# Shaping an antibody against a JetD protein

The starting design is an antibody Fv directed at a Corynebacterium protein containing the C-terminal domain of Wadjet protein JetD.

Target: MSCTPTERHITYWGDLDAAGFAILNAVRAHFPHTTSLLMDTATVTEFQHLAVPDPGDGSAALTHLSTEEQRAYRLLFTACRLRIEQERIPFAHVNAVIHATLAAA

Starting design: VH: QVQLVQSGAEVKKPGSSVKVSCKASGYDFEDFLIHWVRQAPGQGLEWMGWIDPMFDDIQYNEKFKGRVTITADKSTSTAYMELSSLRSEDTAVYYCARSRGGIDYWGQGTTVTVSS VL: DIQMTQSPSSLSASVGDRVTITCKASQNISDYLAWYQQKPGKAPKSLISSASTLESGVPSRFSGSGSGTDFTLTISSLQPEDFATYFCQQNFGLTRTFGQGTKVEIK

Predicted structure:
């Protein structure tokens, strides 16, 4: 047995909405080294023009989010109750962020 | 009970700055946004920006970006709005307001008069 | 930016009249619209949130309707204390925009 479930690395990229952050929170509860892609305040701010109403419940305490993910979640819930679908983010932007992340690793 | 109490009236010269305070009480300050809204004499309401006191995240109305600075002090439950390079058209009543979604409580307003 | 246009800019009415004020958004804002009442020399007061939800303590003669781009505030039977200026406000997204206001005056 070479690895426990808690040592697995997962990169999660979901919708910027109450449900997407809840999934990230649940995944990180079991896999503490989980990272997120484009689920931060910079992404919310840059792509707010793509946002649509989020009927989800954003009141839940999501204790396994990073500080930056909690800021993005709160921004979406407290300020606007909006969501941004991940596939609406321009592919060139996604690729640039992935390339920057790999270059820094 | 929720209260937002603002600092007193100010008279300023063009080119100077003004800083208005908004002391919150009766609720957990970090749980709500604080907005700043102004109203020139005989005119409508104009949104200037908001701050989230929990993380100091801020959104400004682009019209004021570069002249307005919104801050919060969690230890005193007080929000501040500073407007620089004042002009006569900045003469207005300045309100702070609390929200989670829509605005539910307003400060009493602070009259700022800019005159030479 | 989302533009909010109110009409009319002002109106005159008598006590007991039915008053309708409209607000139009430049884009779909779902039901993310609020209505405020302001009397001279006073801070605004919240009347309606989410297009149609009456705030606590607001008389039932006030009602709001609409979704998307077209919204209405209705006062079913105008009372003396209802002579004021009314503002709509969008709270869709990260910014806020007020309509220019509608002044309701006694005829």
């Amino acid at each position: 047995m070479s690895c426990t479930p808690t040592e697995r690395h997962i990169t999660y990229w979901g919708d910027l909405d109450a449900a997407g952050f809840a999934i990230l929170n649940a995944v990180r509860a079991h896999f503490p080294h989980t990272t997120s892609l484009l689920m931060d305040t910079a992404t919310v701010t840059e792509f707010q023009h793509l946002a649509v109403p989020d009927p989800g419940d954003g009141s839940a305490a999501l204790t396994h989010l990073s500080t930056e993910e909690q800021r993005a979640y709160r921004l979406l819930f407290t300020a606007c109750r909006l969501r941004i679908e991940q596939e609406r983010i321009p592919f060139a932007h996604v690729n640039a962020v992935i390339h920057a992340t790999l270059a820094a690793a | 009970q929720v209260q937002l109490v603002q600092s007193g009236a100010e008279v300023k010269k063009p080119g100077s700055s003004v800083k208005v305070s908004c002391k919150a009480s009766g609720y957990d300050f970090e749980d709500f946004l604080i907005h700043w809204v102004r109203q020139a004499p005989g005119q409508g309401l104009e949104w200037m920006g908001w701050i989230d006191p929990m993380f100091d995240d801020i959104q400004y109305n682009e019209k004021f970006k570069g002249r307005v600075t919104i801050t919060a002090d969690k230890s005193t439950s007080t929000a501040y709005m500073e407007l620089s390079s004042l002009r006569s058209e900045d003469t207005a009543v300045y309100y702070c307001a609390r929200s989670r979604g829509g605005i539910d409580y307003w400060g009493q307003g602070t009259t700022v008069t800019v005159s030479s | 930016d989302i533009q909010m246009t109110q009409s009319p800019s002002s109106l005159s009415a008598s006590v007991g009249d039915r008053v309708t004020i409209t607000c139009k958004a430049s884009q779909n804002i779902s039901d993310y619209l609020a209505w405020y009442q302001q009397k001279p020399g006073k801070a605004p007061k919240s009347l309606i949130s989410s297009a149609s939800t009456l705030e606590s303590g607001v008389p039932s003669r006030f009602s709001g309707s609409g979704s998307g781009t077209d919204f209405t505030l209705t006062i079913s039977s105008l009372q003396p204390e209802d002579f004021a200026t009314y503002f709509c406000q969008q709270n869709f997204g990260l910014t806020r925009t007020f309509g220019q206001g509608t002044k309701v005056e006694i005829k």

Heavy-chain residues carry H:, light-chain residues carry L:, and unprefixed residues belong to the target. Numbering is sequential along each chain. All structures and outcomes here are computed predictions, untested by experiment.

CDR-H2 lies against a target helix, where H:Asp52 and H:Asp57 form salt bridges with Arg74 and Arg71, and H:Phe55 packs against both arginines and Gln70. Further along, H:Leu33 and H:Trp50 cover Ala79. The light chain reaches Gln48, Leu75 and the loop residues Pro53, Arg81 and Leu82.

## 1. What is the predicted binding verdict on H:D52E with L:S30A?

Indifferent: no real change is expected. The longer H:Glu52 keeps the salt bridge to Arg74 but no longer packs against it, and L:Ala30 touches Pro53 as serine does. Both mutations preserve their main contacts, and the starting design remains the running best.

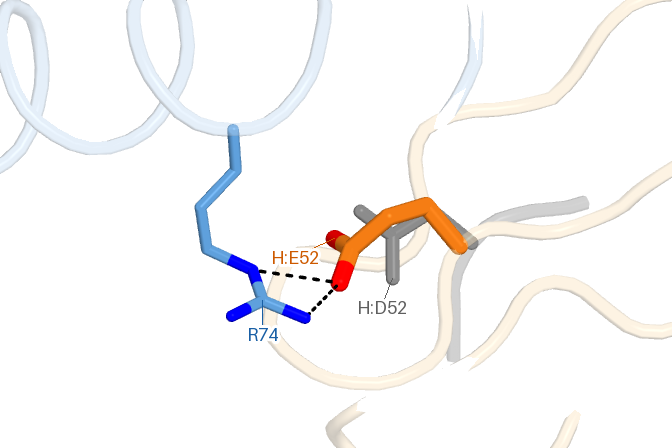
H:D52E beside Arg74, with the old side chain gray, the new one orange and target residues blue. Here and below, any dashes link polar atoms that lie close in one sampled model; the text follows the consensus of the predictions, so the two can differ.

## 2. Does L:Y32M reduce the binder's predicted affinity?

No, it leaves it about as is. In CDR-L1, tyrosine packs against Pro53, Arg81 and Leu82 and hydrogen-bonds to the Arg81 backbone. Methionine keeps only the Arg81 packing, so the contacts do not explain the tie. The mutation is not kept.

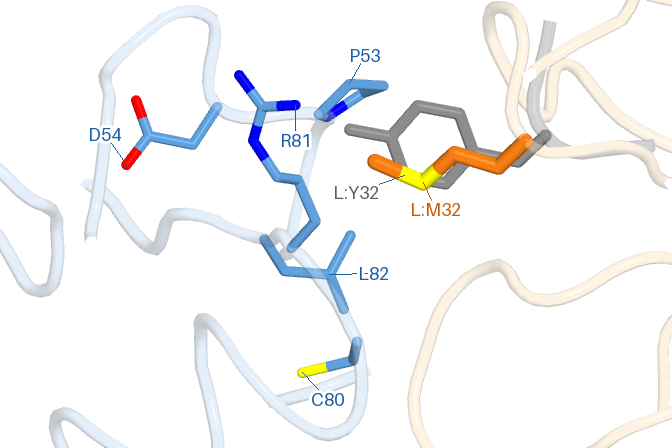
L:Y32M near Pro53, Arg81 and Leu82.

## 3. Does H:D52W gain or lose modelled affinity compared with the running best?

It loses a great deal. Aspartate pairs with Arg74, whereas with tryptophan the antibody has no reliable modelled placement. A bulky, neutral ring cannot form that salt bridge and may also crowd the helix.

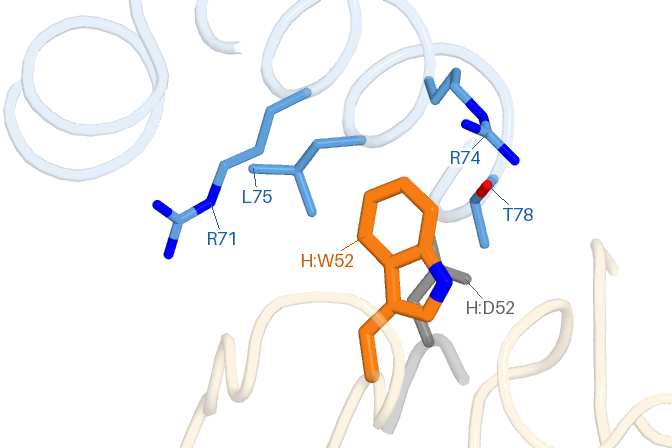
H:D52W with Arg71, Arg74, Leu75 and Thr78.

## 4. True or false: L:F92Y with L:L94Y is predicted to outbind the running best?

True, and the pair becomes the new running best. In CDR-L3, L:Tyr92 keeps phenylalanine's contacts with Pro53 and Leu82. L:Tyr94 still packs against Gln48, adds a hydrogen bond to it, and trades Leu75 for Cys80. The heavy chain gives up some packing on Arg74, Leu75 and Thr78, while H:Asp57 picks up Leu75. The new hydrogen bond is a plausible cause, though this design cannot separate the two mutations.

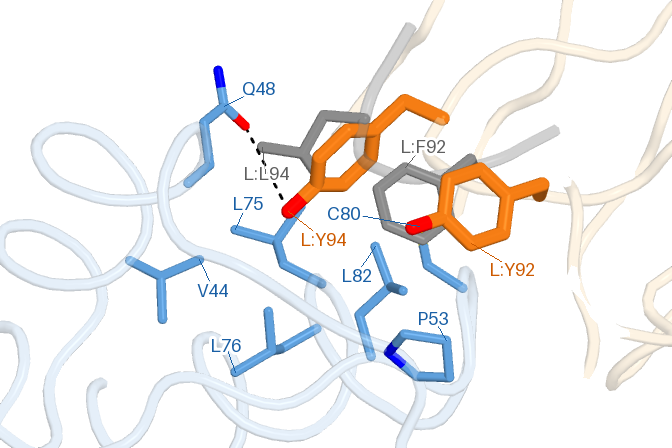
L:L94Y and L:F92Y with Gln48, Pro53, Leu75, Cys80 and Leu82.

## 5. How is H:G101P expected to affect binding?

Favorably: predicted binding is stronger, and the proline is carried forward. Glycine in CDR-H3 only grazes Thr78, while proline rests against Ala79 and Arg81. H:Arg100 also settles onto Thr78, although L:Tyr92 loses Leu82. Proline probably helps by adding nonpolar surface and stiffening the loop.

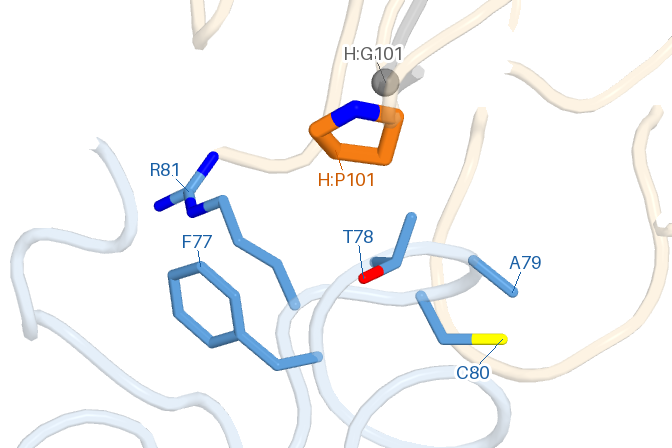
H:G101P beside Thr78, Ala79, Cys80 and Arg81.

## 6. Do H:D57Y and L:Y32L together lower predicted affinity?

Yes, sharply. In the running best, H:Asp57 pairs with Arg71 and touches Leu75, while L:Tyr32 packs against Pro53 and Arg81 and hydrogen-bonds to the backbones of Asp54 and Arg81. The variant yields no dependable binding pose. Since methionine is tolerated at L:32 in design 2, the lost salt bridge is a suspect, but neither mutation is isolated.

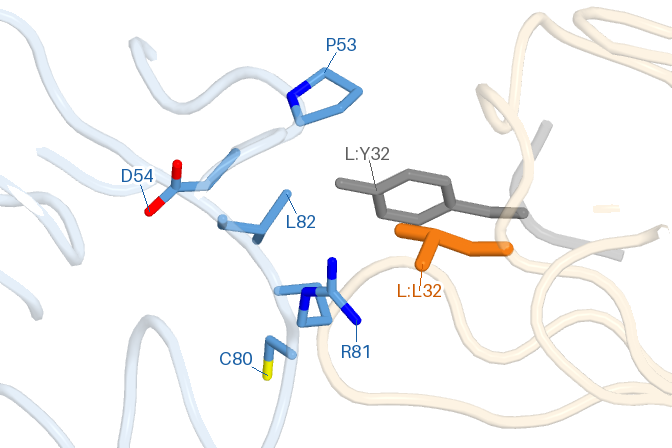
L:Y32L near Pro53, Asp54, Arg81 and Leu82.

## 7. Is affinity predicted to rise or fall with H:D52W and H:F55L?

It falls steeply. These mutations replace the acid that pairs with Arg74 and the ring that covers Gln70, Arg71 and Arg74, and the resulting complex cannot be placed with confidence. H:D52W does similar damage alone in design 3, so little can be inferred about the leucine.

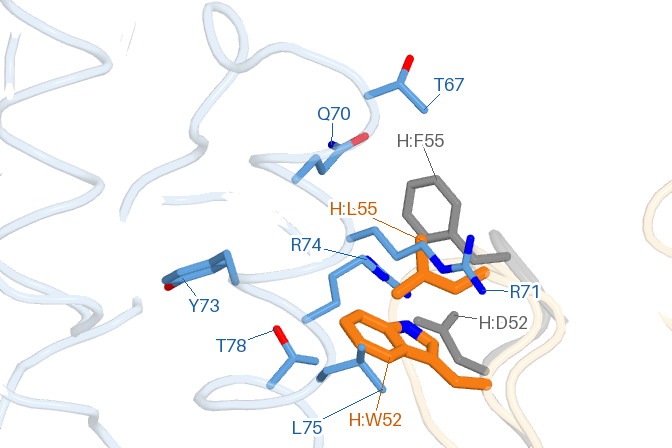
H:F55L and H:D52W, laid onto the earlier design's pose, with Gln70, Arg71 and Arg74.

## 8. True or false: H:G102E with L:N91Y would beat the running best in modelled binding?

True, and both mutations are kept. Where glycine has no steady contact, H:Glu102 forms a salt bridge with Arg81. H:Arg100 gains a backbone hydrogen bond to the same arginine, H:Pro101 reaches Cys80, and L:Tyr32 regains Leu82. L:Asn91 only brushes Cys80 and L:Tyr91 makes no lasting target contact. Charge pairing is the more visible explanation, though the tyrosine could help indirectly.

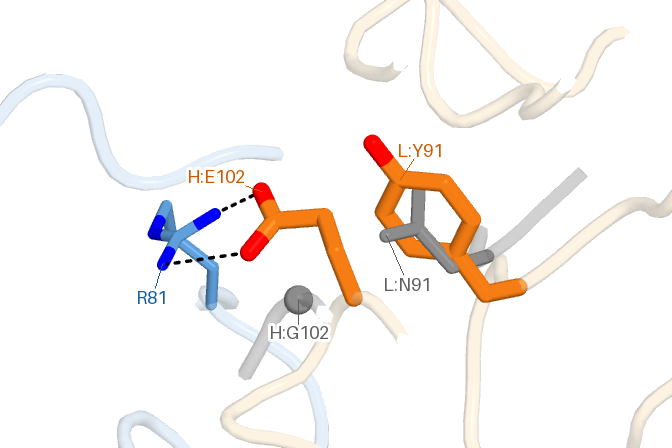
H:G102E and L:N91Y with Arg81.

## 9. What is the computed verdict on L:Y94L?

Unfavorable: predicted binding is weaker. Restoring leucine keeps Cys80 but gives up both the packing and the hydrogen bond with Gln48. New contacts elsewhere, with Ala51, Thr67 and Thr78, evidently do not compensate. This supports a role for L:Tyr94 in the gain of design 4.

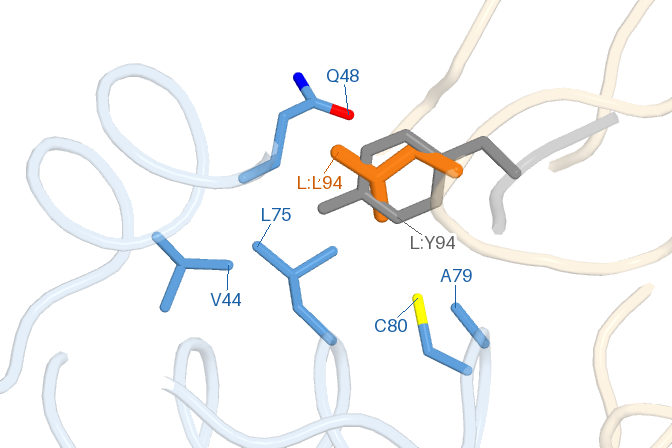
L:Y94L among Gln48, Leu75, Ala79 and Cys80.

## 10. Do H:D52Y and H:F55L reduce expected affinity?

Yes, by a wide margin. H:Tyr52 packs against Leu75 and Ala79 instead of pairing with Arg74, and H:Leu55 keeps Arg71 but exchanges Gln70 and Arg74 for Leu75. The backbone hydrogen bond from H:Glu30 to Arg74 also disappears, along with some packing by H:Trp50 and H:Asp57. The new nonpolar contacts seem a poor substitute for the hold on Arg74.

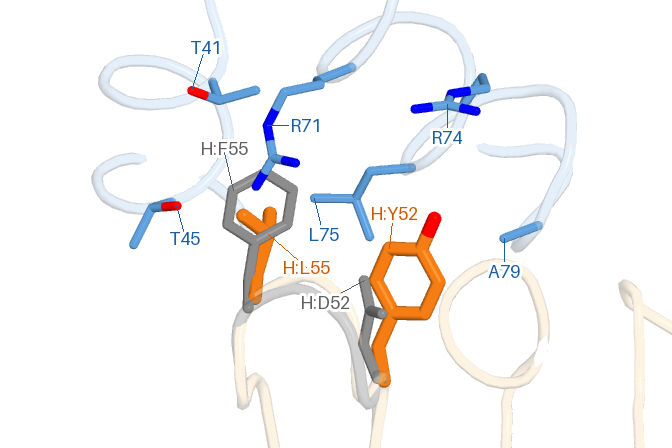
H:F55L and H:D52Y, with the old binder laid onto the new pose, near Arg71, Arg74, Leu75 and Ala79.

## 11. Does L:R96K gain or lose predicted affinity?

It loses affinity. Lysine preserves both the positive charge and the hydrogen bond to the Ala79 backbone, but nearby L:Tyr94 loses its hydrogen bond to Gln48. Arginine's broader head may help hold CDR-L3 in position.

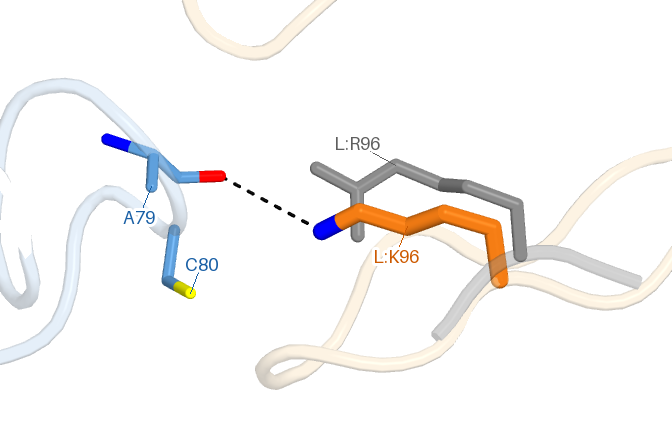
L:R96K beside Ala79 and Cys80.

## 12. True or false: H:E102L with L:Y94D is expected to outperform the running best?

False, it is predicted to underperform. H:Leu102 loses the Arg81 salt bridge and finds no stable replacement, while the short L:Asp94 leaves Gln48 and scarcely reaches Cys80. H:Arg100 also loses its backbone hydrogen bond, and H:Pro101 slips off Ala79 and Cys80. Either mutation could contribute.

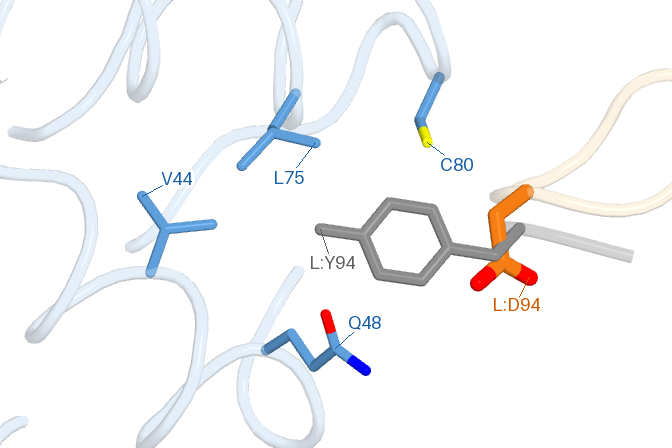
L:Y94D with Val44, Gln48, Leu75 and Cys80.

## 13. What do the predictions make of H:R100Y?

It is unfavorable, with weaker modelled binding. Tyrosine keeps arginine's Thr78 packing and backbone hydrogen bond to Arg81, and adds packing on Arg81 and a hydrogen bond to the Gly58 backbone. However, H:Glu102 loses its salt bridge with Arg81, which may outweigh those additions.

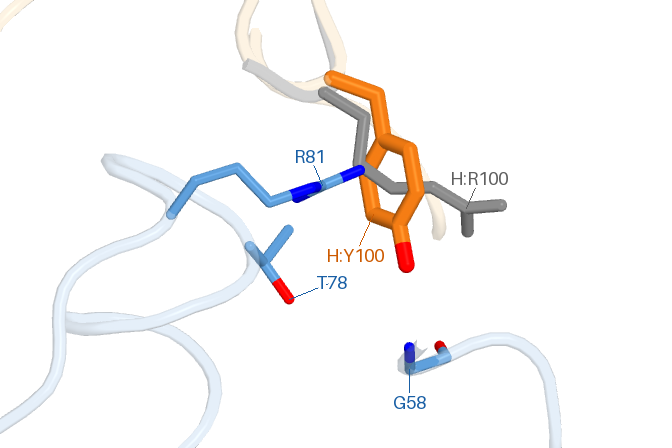
H:R100Y near Gly58, Thr78 and Arg81.

## 14. Does L:Y94F lower the computed affinity?

Yes, it reduces it. Phenylalanine still packs against Gln48 and Cys80 and adds Leu75, but cannot hydrogen-bond to Gln48. L:Tyr32 also loses Leu82. Because only a hydroxyl is removed, this is the clearest sign that a ring alone is not enough here.

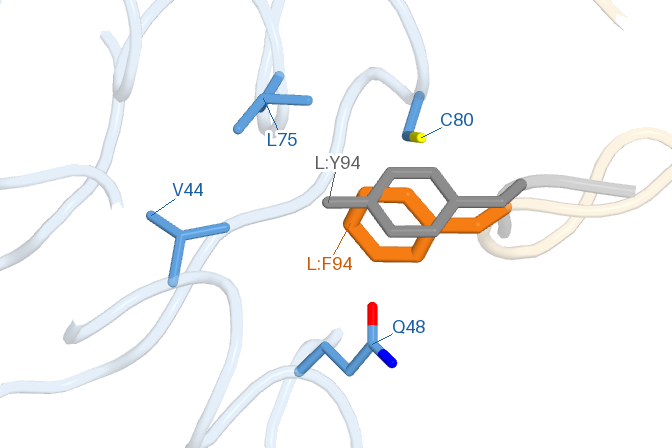
L:Y94F among Val44, Gln48, Leu75 and Cys80.

## 15. Do H:E102G and L:Y94L gain or lose modelled affinity?

They lose heavily. Glycine removes the Arg81 salt bridge, and leucine packs against Gln48, Leu75 and Cys80 without a hydrogen bond. H:Leu33 and H:Trp50 gain packing, while H:Asp57 loses some. The drop exceeds that of L:Y94L alone in design 9, suggesting that H:Glu102 contributes in its own right.

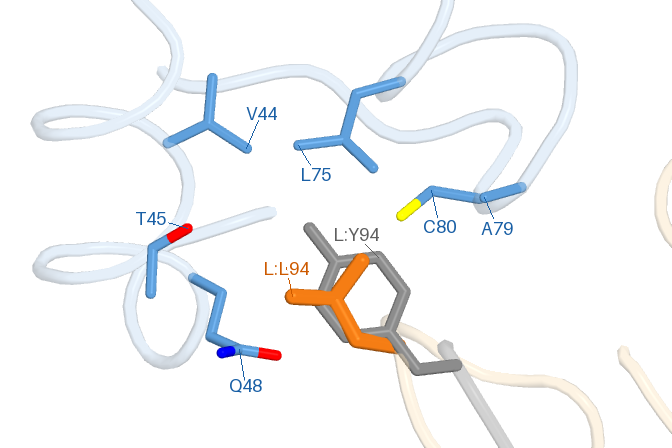
L:Y94L with Gln48, Leu75, Ala79 and Cys80.

## 16. True or false: L:Y32E is predicted to bind better than the running best?

False, it is expected to bind far more weakly. Glutamate gives up tyrosine's packing and its hydrogen bond to the Arg81 backbone, only skimming Pro53, Cys80 and Arg81 without forming a salt bridge. Methionine's tie in design 2, albeit in an earlier background, suggests that the trouble lies in placing a charge against this partly nonpolar patch.

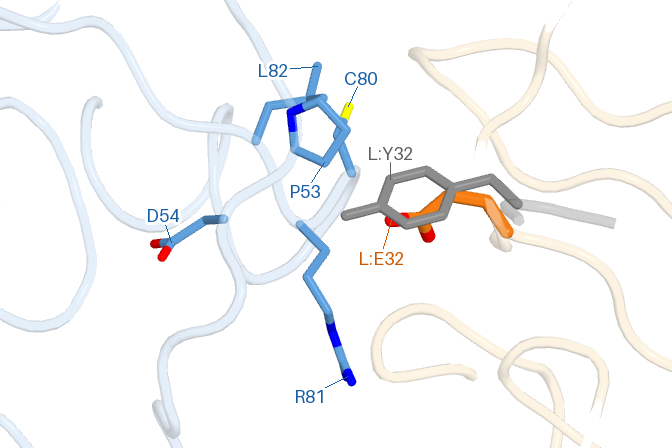
L:Y32E near Pro53, Cys80, Arg81 and Leu82.

## 17. What is the predicted verdict on H:F55D with H:R100K?

Strongly unfavorable: much weaker binding is expected. H:Lys100 retains arginine's contacts with Thr78 and Arg81. H:Asp55 touches only Arg71, forms no salt bridge, and loses Gln70 and Arg74, while H:Asp57 loses packing on Arg71 and Leu75. Removing the ring and adding another acid to CDR-H2 is the likelier cause, though the lysine is not tested alone.

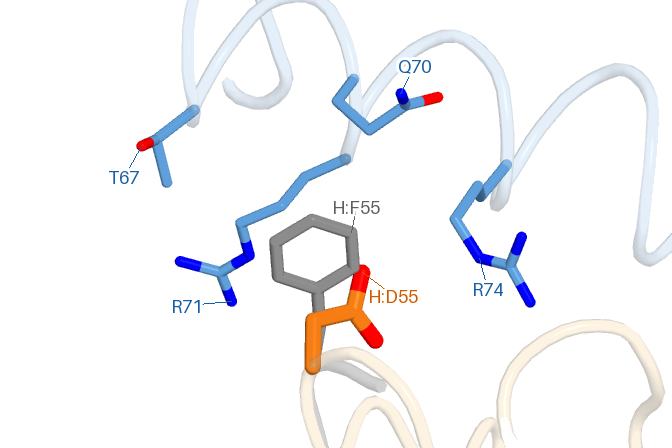
H:F55D with Thr67, Gln70, Arg71 and Arg74.

## What does this target want from a binder?

Design 8 is the overall best, carrying H:G101P, H:G102E, L:N91Y, L:F92Y and L:L94Y. It is predicted to bind far better than the starting design, with a confidently modelled interface.

Final design: VH: QVQLVQSGAEVKKPGSSVKVSCKASGYDFEDFLIHWVRQAPGQGLEWMGWIDPMFDDIQYNEKFKGRVTITADKSTSTAYMELSSLRSEDTAVYYCARSRPEIDYWGQGTTVTVSS VL: DIQMTQSPSSLSASVGDRVTITCKASQNISDYLAWYQQKPGKAPKSLISSASTLESGVPSRFSGSGSGTDFTLTISSLQPEDFATYFCQQYYGYTRTFGQGTKVEIK

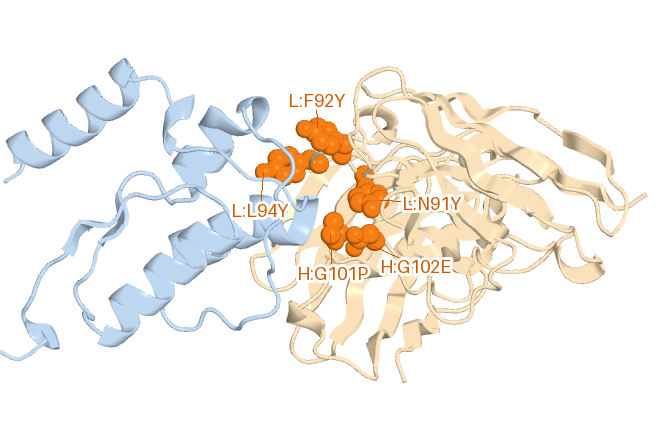
The whole final complex, with the target pale blue, the binder pale orange and side chains that differ from the start as orange spheres.

The predictions favor acids facing three target arginines: H:Asp52 for Arg74 (glutamate also serves), H:Asp57 for Arg71 and H:Glu102 for Arg81. They also favor keeping H:Phe55 across the helix, although H:55 and H:57 are changed only alongside other mutations.

Around Ala79 and Cys80, the preferred residues are a compact H:Pro101 and arginines at H:100 and L:96, where the single substitutions tried cost a neighbor its polar contact. L:94 wants tyrosine, whose ring packs while its hydroxyl reaches Gln48. L:32 suits tyrosine, and tolerates methionine in the starting design. The separate value of L:Tyr91 and L:Tyr92 remains unknown.

The predictions discourage aromatic bulk at H:52, an acid at L:32 or H:55, and trading the Gln48 hydrogen bond or an arginine salt bridge for extra packing.